Q: What chemical problem does this site on the putative catabolite repression HPr-like protein from Kyrpidia spormannii pose?

A: Its helices and loops mix arginines and acidic side chains with small nonpolar patches, so a binder has to accommodate both charges while covering the greasy surface between them. All structures and effects on binding described here come from prediction, not from laboratory measurement.

Q: The target sequence is: MMTVQYLYSETVTVQRALTPEQTLEIVRMATRYDSEIQFRKYFFQGEAPLGGLTREANGKSVLGMLSLNLAKGDRVEIMTYGTDGDVALRTMVDFLQET

The starting antibody Fv, numbered sequentially along each chain, is: VH: EVQLEQSGAELMKPGASVKISCKATGYVFNDGLIEWIKQRPGHSLEWIGEINDKFLYEYYNEKVKGKVTFTADASSNTAYMQLSSLTSEDSAVYYCARKEKEEEYWGQGTTLTVSS VL: DIELTQSPATLSVTPGDSVSLSCRASQSIYINVHWYQQKSHESPRLLIKYAKDSISGIPSRFSGSGSGTDFTLSINSVETEDFGVYFCQQMRYVNITFGGGTKLDIK

Structure prediction before any mutation:
Amino acid sequence: MMTVQYLYSETVTVQRALTPEQTLEIVRMATRYDSEIQFRKYFFQGEAPLGGLTREANGKSVLGMLSLNLAKGDRVEIMTYGTDGDVALRTMVDFLQET
Amino acid sequence: EVQLEQSGAELMKPGASVKISCKATGYVFNDGLIEWIKQRPGHSLEWIGEINDKFLYEYYNEKVKGKVTFTADASSNTAYMQLSSLTSEDSAVYYCARKEKEEEYWGQGTTLTVSS
Amino acid sequence: DIELTQSPATLSVTPGDSVSLSCRASQSIYINVHWYQQKSHESPRLLIKYAKDSISGIPSRFSGSGSGTDFTLSINSVETEDFGVYFCQQMRYVNITFGGGTKLDIK
């Protein structure tokens, strides 16, 4: 029997400085969802992206998410996979875009 | 058959400490998240906090910070909640809850009575 | 903390009636609402997740709707086994909160 699951994704610009505690808050909320959650940070040289240079973290990994060092202005793609992935994605996006 | 078995009722004096257990039997959970909930007689459900023994964190409702400590023993599939400096306001039924995929499981509740 | 206000506090009905239970959030929680049933001397039971998503093993007469701040649990043709207390729960934010509950009584 095959379960239909969807990949959801959205790329956002982080709208607020994130302290380590706020980054841990993202992780705590992420672990409440069944879906897989991945964050992909893009890097720039000036205004141009640095080709394929990215750093990825599992949204449910404390160490991984802290290593991203997300800051205001960072371009981040959030990808979710699973039955509650649309709800999970919305929560992550809203957290990064709330001022 | 999956069950969350909680330790039995406790009768305690003010100022004491108590440790409530929540053991999962009949299945090994892939999700490491355990929630703890308090319900005083005639009151609604109150979230105490959570521990995740897969992603290794604990988070407490600010209202219970300093009173409650969560621990877990993965080898026995048992989570623990310790309450310290007990007062009559700690008298309640305490639940643990876990989920696995589309299912959510609750322990049977542990009644704590704190009286002098 | 997000306050969840449930109304009415008590709802008296005859089996076969259809009813709606309200949960209102103090600010937007999108669809991050679960509904629980608690019968006397029992632990809570999950009925609806994410405002409207069904749970395996829950009778289809239970349904949920709403988004933002206003949420509804509907029971189509209440049965005698449905009497008890119903809670909404939000998990949009780090601190999880529950509503005060609606007691469903037999008339």
């Amino acid at each position: 029997m095959m379960t239909v699951q969807y990949l959801y994704s959205e790329t956002v610009t982080v709208q607020r400085a994130l302290t380590p505690e706020q980054t841990l808050e993202i992780v705590r909320m992420a672990t409440r969802y069944d879906s897989e959650i991945q964050f992909r940070k893009y890097f720039f040289q000036g205004e141009a992206p640095l080709g394929g240079l990215t750093r990825e973290a599992n949204g449910k990994s404390v160490l991984g998410m802290l290593s991203l060092n997300l800051a205001k202005g960072d371009r981040v793609e959030i990808m979710t996979y699973g039955t509650d992935g649309d709800v999970a994605l919305r929560t992550m996006v809203d957290f990064l875009q709330e001022t | 058959e999956v069950q969350l078995e909680q330790s039995g009722a406790e009768l305690m004096k003010p100022g004491a400490s108590v440790k409530i257990s929540c053991k999962a039997t009949g299945y090994v959970f892939n999700d490491g998240l355990i929630e703890w909930i308090k319900q005083r007689p005639g009151h609604s459900l109150e979230w105490i906090g959570e521990i995740n023994d897969k992603f290794l964190y604990e988070y407490y409702n600010e209202k219970v910070k300093g009173k409650v400590t969560f621990t877990a023993d993965a080898s026995s599939n048992t989570a623990y909640m310790q309450l310290s400096s007990l007062t009559s306001e700690d008298s309640a039924v305490y639940y643990c809850a876990r989920k696995e995929k589309e299912e959510e499981y609750w322990g049977q509740g542990t009644t704590l009575t704190v009286s002098s | 903390d997000i306050e969840l206000t449930q109304s009415p506090a008590t709802l008296s009905v005859t089996p076969g009636d259809s009813v709606s239970l309200s949960c209102r959030a103090s600010q937007s929680i999108y669809i991050n609402v679960h509904w629980y049933q608690q019968k006397s001397h029992e632990s809570p039971r999950l009925l609806i997740k994410y405002a409207k998503d069904s749970i395996s093993g829950i009778p289809s007469r239970f349904s949920g709707s709403g988004s933002g701040t206003d949420f509804t649990l509907s029971i189509n043709s209440v049965e005698t086994e449905d009497f008890g207390v119903y809670f909404c729960q939000q998990m949009r934010y780090v601190n999880i909160t529950f509503g005060g509950g609606t007691k469903l009584d037999i008339k």

What does heavy-chain G32Y do?

A: The ranking is essentially unchanged. Neither glycine nor tyrosine at this CDR-H1 position keeps a steady hold on the target, so the starting sequence remains the working design.

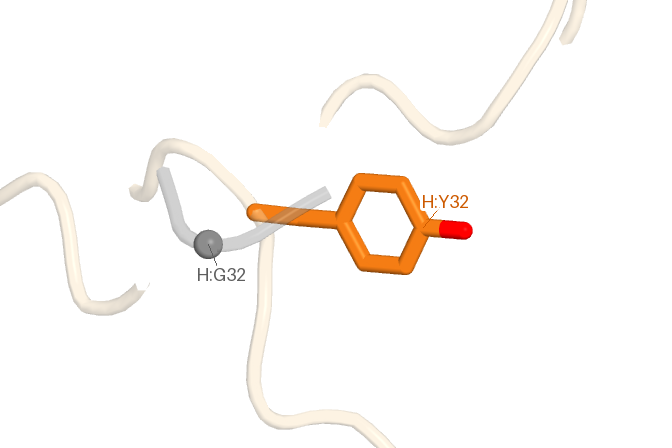
Heavy-chain G32Y, with no target residue near enough to draw; close-ups show old side chains in gray, new ones in orange and target residues in blue. The close-ups each come from a single predicted structure, whose polar contacts are dashed; the text goes by what most predictions agree on, which may be fewer bonds.

Q: And light-chain Y30I, in CDR-L1?

A: This variant ranks lower. Both side chains rest against the target's Arg90, so the contacts do not explain the drop.

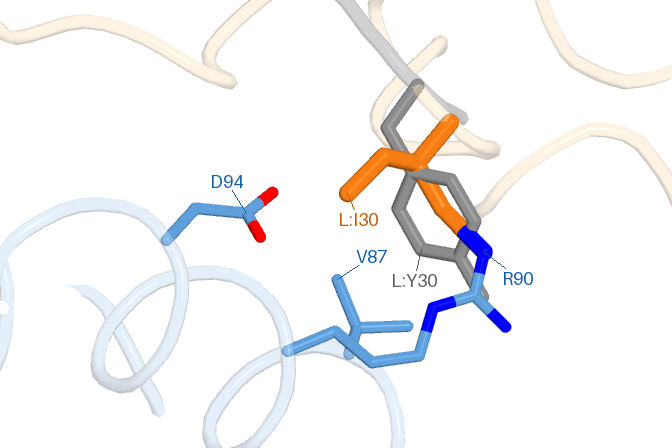
Light-chain Y30I beside target Val87, Arg90 and Asp94.

Q: What about light-chain N32D, in the same loop?

A: It is expected to hurt. Aspartate keeps asparagine's hydrogen bonds to target Tyr33 and Thr91, and light-chain Arg92 adds one to Thr91. The cost may lie in burying a negative charge among neutral partners.

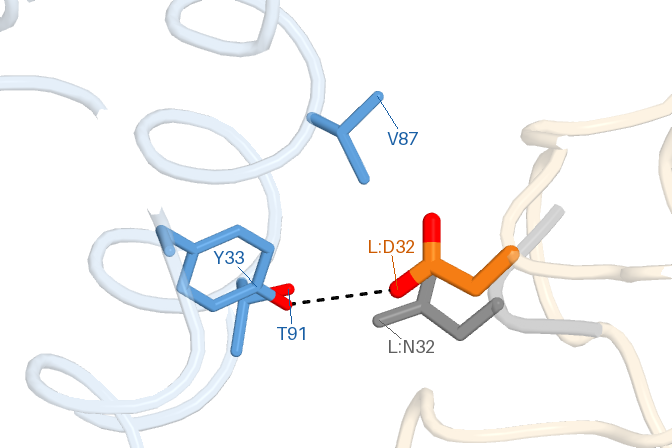
Light-chain N32D with target Tyr33, Val87 and Thr91.

Q: And light-chain N32W?

A: It ranks far lower. Where asparagine bonds to target Tyr33 and Thr91, tryptophan leaves the complex without a reliable predicted arrangement. The ring is probably too large for the space.

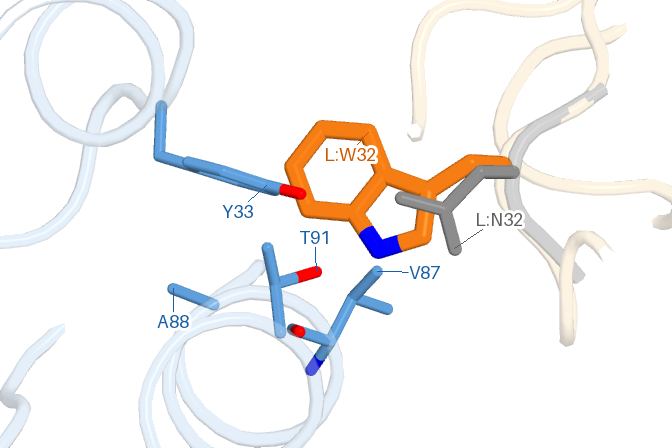
Light-chain N32W laid onto the earlier pose, with target Tyr33, Val87, Ala88 and Thr91.

Q: How does light-chain Y30D fare?

A: Predicted binding is about the same. Aspartate only grazes target Arg90, while heavy-chain Glu102 gains packing against target Thr83. Since isoleucine keeps the Arg90 contact and does worse, that packing alone seems not to decide the result.

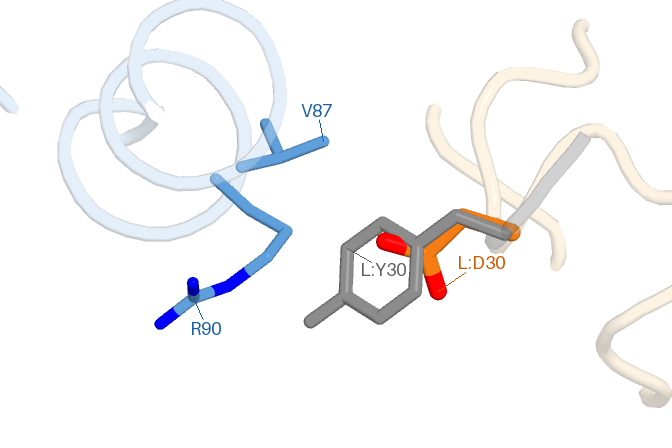
Light-chain Y30D near target Val87 and Arg90.

Q: What happens with light-chain R92Y, in CDR-L3?

A: The variant ranks level with the working design. Arginine's salt bridges to target Asp94 and Glu98 give way to a hydrogen bond and packing with Asp94, while light-chain Tyr93 picks up Glu98. These neutral contacts may compensate for the lost charge pairs.

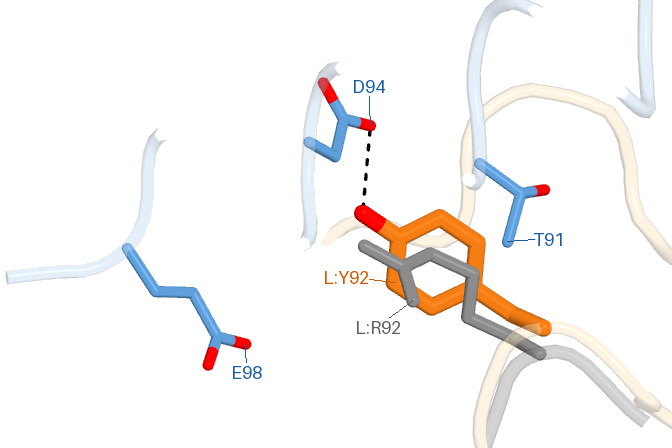
Light-chain R92Y with target Thr91, Asp94 and Glu98.

Q: And light-chain Y50W, in CDR-L2?

A: It is expected neither to help nor to hurt. Tryptophan covers target Tyr33, Asp84 and Val87 as tyrosine does, but lacks the hydrogen bond to Asp84, which suggests that bond is dispensable.

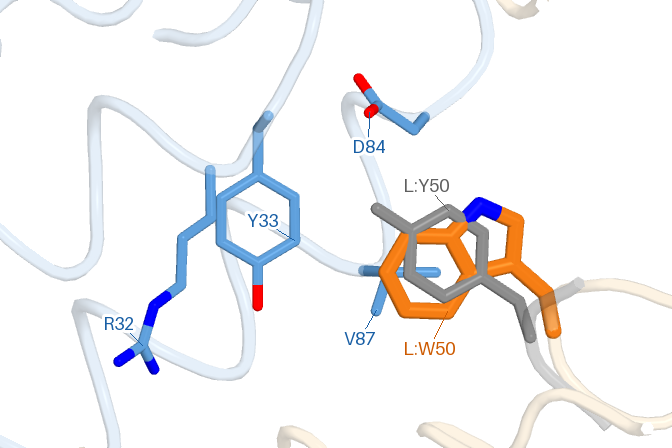
Light-chain Y50W with target Arg32, Tyr33, Asp84 and Val87.

Q: What does heavy-chain K99S do in CDR-H3?

A: The ranking hardly moves. Serine gives up lysine's salt bridge to target Asp34 and hydrogen bond to the Arg32 backbone, and light-chain Tyr50 loses its Tyr33 packing and Asp84 bond. The contacts do not reveal why this costs so little. The working design is still the starting sequence.

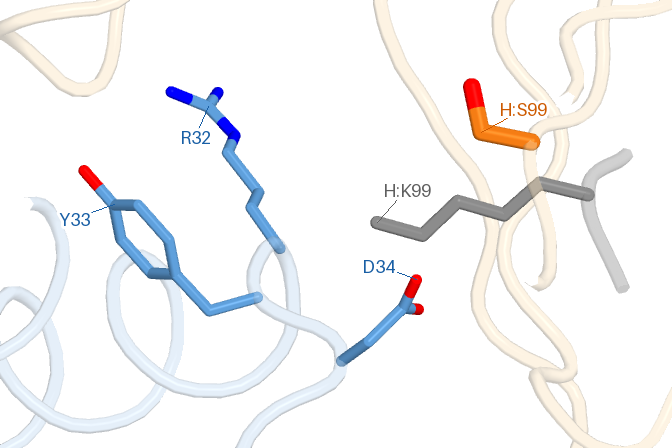
Heavy-chain K99S near target Arg32, Tyr33 and Asp34.

Q: What about heavy-chain N52L, in CDR-H2?

A: This variant is expected to be a much stronger binder and becomes the working design. Asparagine only brushes target Thr31, whereas leucine packs against it. Heavy-chain Leu33 also gains contact with target Arg28 and Thr31, and heavy-chain Tyr57 with target Leu24. A nonpolar side chain probably lets this region settle onto the helix without the cost of stripping water from an amide.

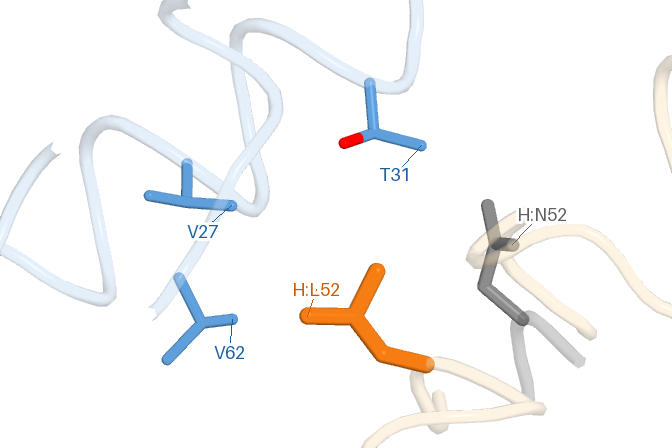
Heavy-chain N52L with target Val27, Thr31 and Val62.

Q: And heavy-chain L33I, in CDR-H1?

A: It ranks about the same, so leucine stays. Isoleucine holds target Arg28 and Thr31 but releases Arg32, which heavy-chain Lys99 now lies against. Heavy-chain Leu52 loses its Thr31 contact and heavy-chain Glu102 its bond to target Thr83, apparently at little cost.

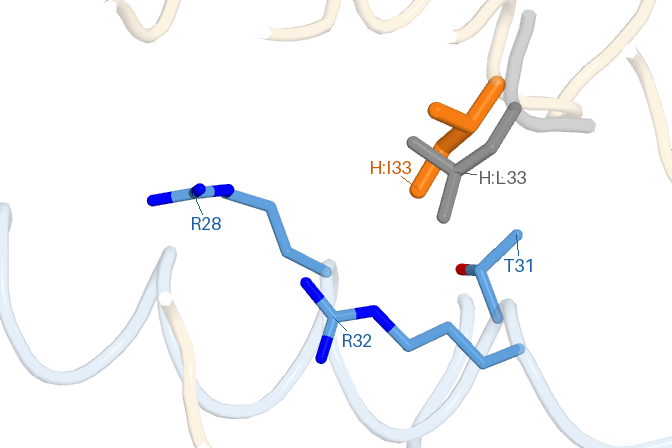
Heavy-chain L33I beside target Arg28, Thr31 and Arg32.

Q: How does light-chain N32S compare?

A: No real change in binding is predicted, and asparagine is retained. Serine drops the hydrogen bond to target Tyr33 and only skims Tyr33, Val87 and Thr91. Taken with aspartate and tryptophan, this suggests that being small and neutral matters more here than hydrogen bonding.

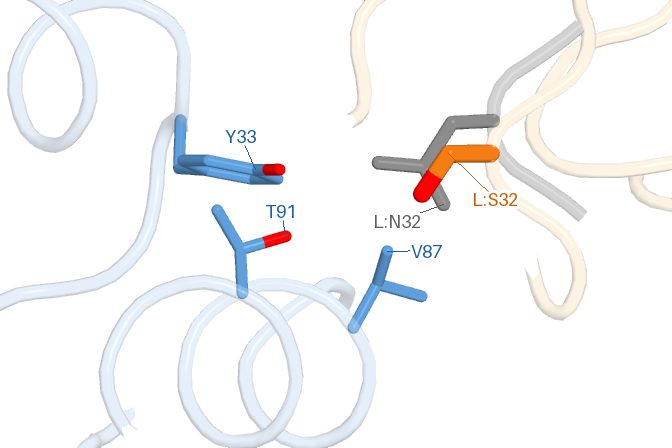
Light-chain N32S with target Tyr33, Val87 and Thr91.

Q: What does heavy-chain L33W do?

A: It ranks higher and joins Leu52 in the working design. Tryptophan packs against target Thr31 and Arg32, giving up leucine's contact with Arg28. Heavy-chain Leu52 shifts from Thr31 to Arg28, which heavy-chain Glu50 stops packing against. Heavy-chain Asp53 replaces heavy-chain Phe55 against target Val62 and bonds to its backbone. A broad aromatic ring may suit arginine's flat, charged end better than leucine or isoleucine does, though the rearrangement could also contribute.

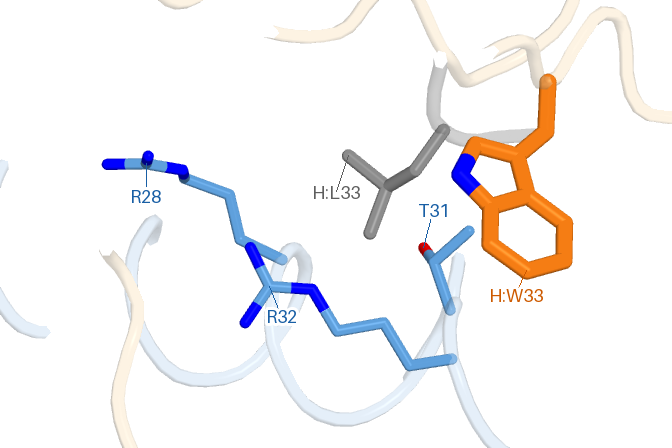
Heavy-chain L33W with target Arg28, Thr31 and Arg32.

Q: And heavy-chain K54E, in CDR-H2?

A: A weaker binder is expected. Neither side chain steadily touches the target, but the neighbors move. Heavy-chain Trp33 leaves target Arg32 to heavy-chain Lys99, packing on Arg28 and bonding to Thr31 instead. Heavy-chain Leu52 loses Arg28, and heavy-chain Asp53 loses its bond to the target's Val62 backbone. A second negative charge beside Asp53 may unsettle the loop.

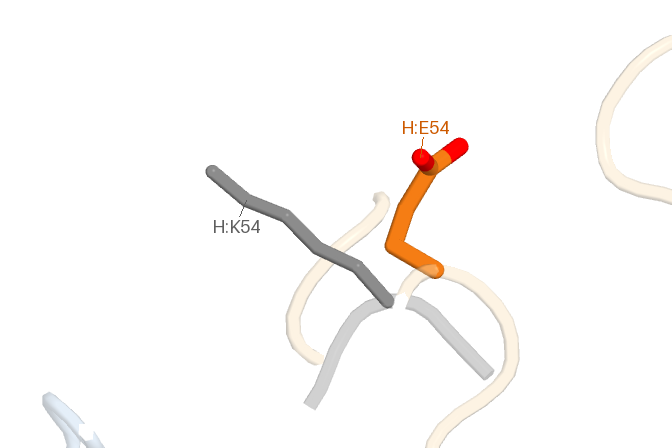
Heavy-chain K54E with the old binder laid onto the new pose and no target residue near enough to draw.

Q: What about light-chain Y93R, in CDR-L3?

A: The substitution is expected to hurt. Arginine keeps the backbone hydrogen bond to target Arg32 and adds a salt bridge to Glu98, but light-chain Asn32 loses its bond to target Thr91. The new charge pair may not repay the loss of the ring, though the contacts leave the cause unclear.

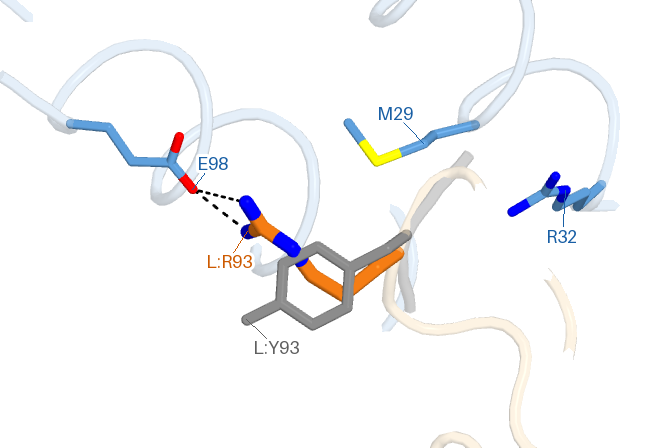
Light-chain Y93R with target Met29, Arg32 and Glu98.

Q: And light-chain I96Y, in the same loop?

A: It ranks much lower. Isoleucine sits against target Arg32, whereas with tyrosine no dependable binding geometry emerges. The ring may crowd that arginine.

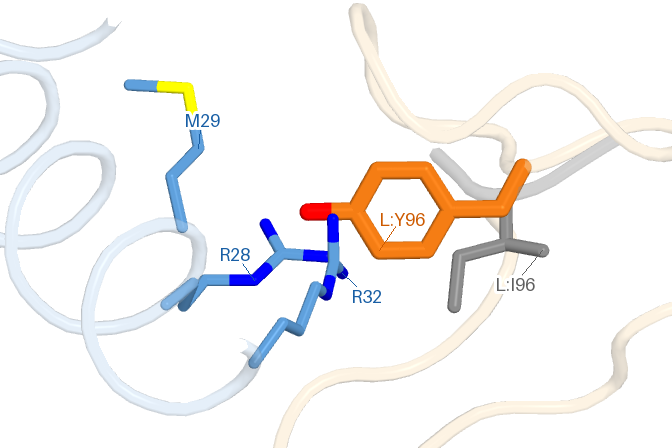
Light-chain I96Y laid onto the earlier pose, with target Arg28, Met29 and Arg32.

Q: How about light-chain I96F?

A: This too is expected to be a far weaker binder. Isoleucine's fit against target Arg32 again gives way to an uncertain complex. Phenylalanine has no hydroxyl, so ring size or shape is the likely problem in both variants.

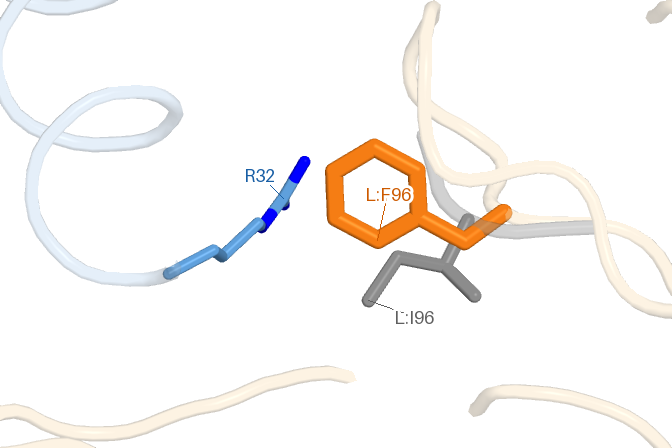
Light-chain I96F laid onto the earlier pose, beside target Arg32.

Q: Which design comes out best overall?

A: The one carrying heavy-chain N52L and L33W, which ranks far higher than the start and has a confidently predicted interface.

Its sequence is: VH: EVQLEQSGAELMKPGASVKISCKATGYVFNDGWIEWIKQRPGHSLEWIGEILDKFLYEYYNEKVKGKVTFTADASSNTAYMQLSSLTSEDSAVYYCARKEKEEEYWGQGTTLTVSS VL: DIELTQSPATLSVTPGDSVSLSCRASQSIYINVHWYQQKSHESPRLLIKYAKDSISGIPSRFSGSGSGTDFTLSINSVETEDFGVYFCQQMRYVNITFGGGTKLDIK

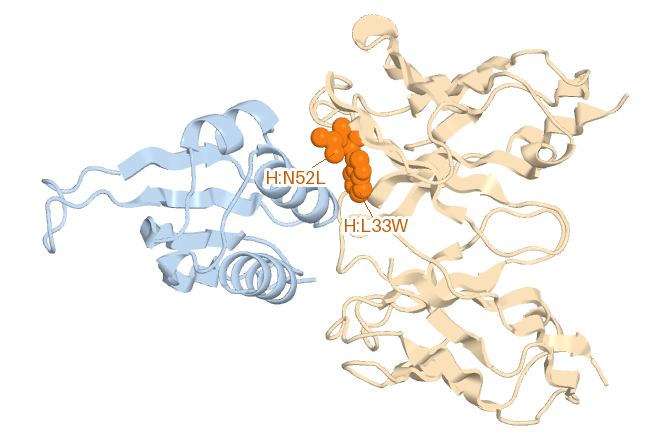
The final complex, with the target pale blue, the binder pale orange and the side chains changed from the start as orange spheres.

Q: What does this target want from a binder?

A: The predictions favor a close fit around the target's Arg28, Thr31 and Arg32. That means nonpolar leucine at heavy-chain 52, a broad aromatic at heavy-chain 33 and compact isoleucine at light-chain 96. Heavy-chain Glu35 and Glu50 form salt bridges with Arg32, and light-chain Tyr93 and Val94 bond to it through their backbones, although the glutamates and valine are untested by substitution.

Around target Tyr33 and Val87, the predictions favor a small neutral residue at light-chain 32 and accept either tyrosine or tryptophan at light-chain 50. The salt bridges from light-chain 92 and heavy-chain 99 appear replaceable or dispensable. They disfavor rings at light-chain 96, bulk or negative charge at light-chain 32, isoleucine at light-chain 30, arginine at light-chain 93 and glutamate at heavy-chain 54.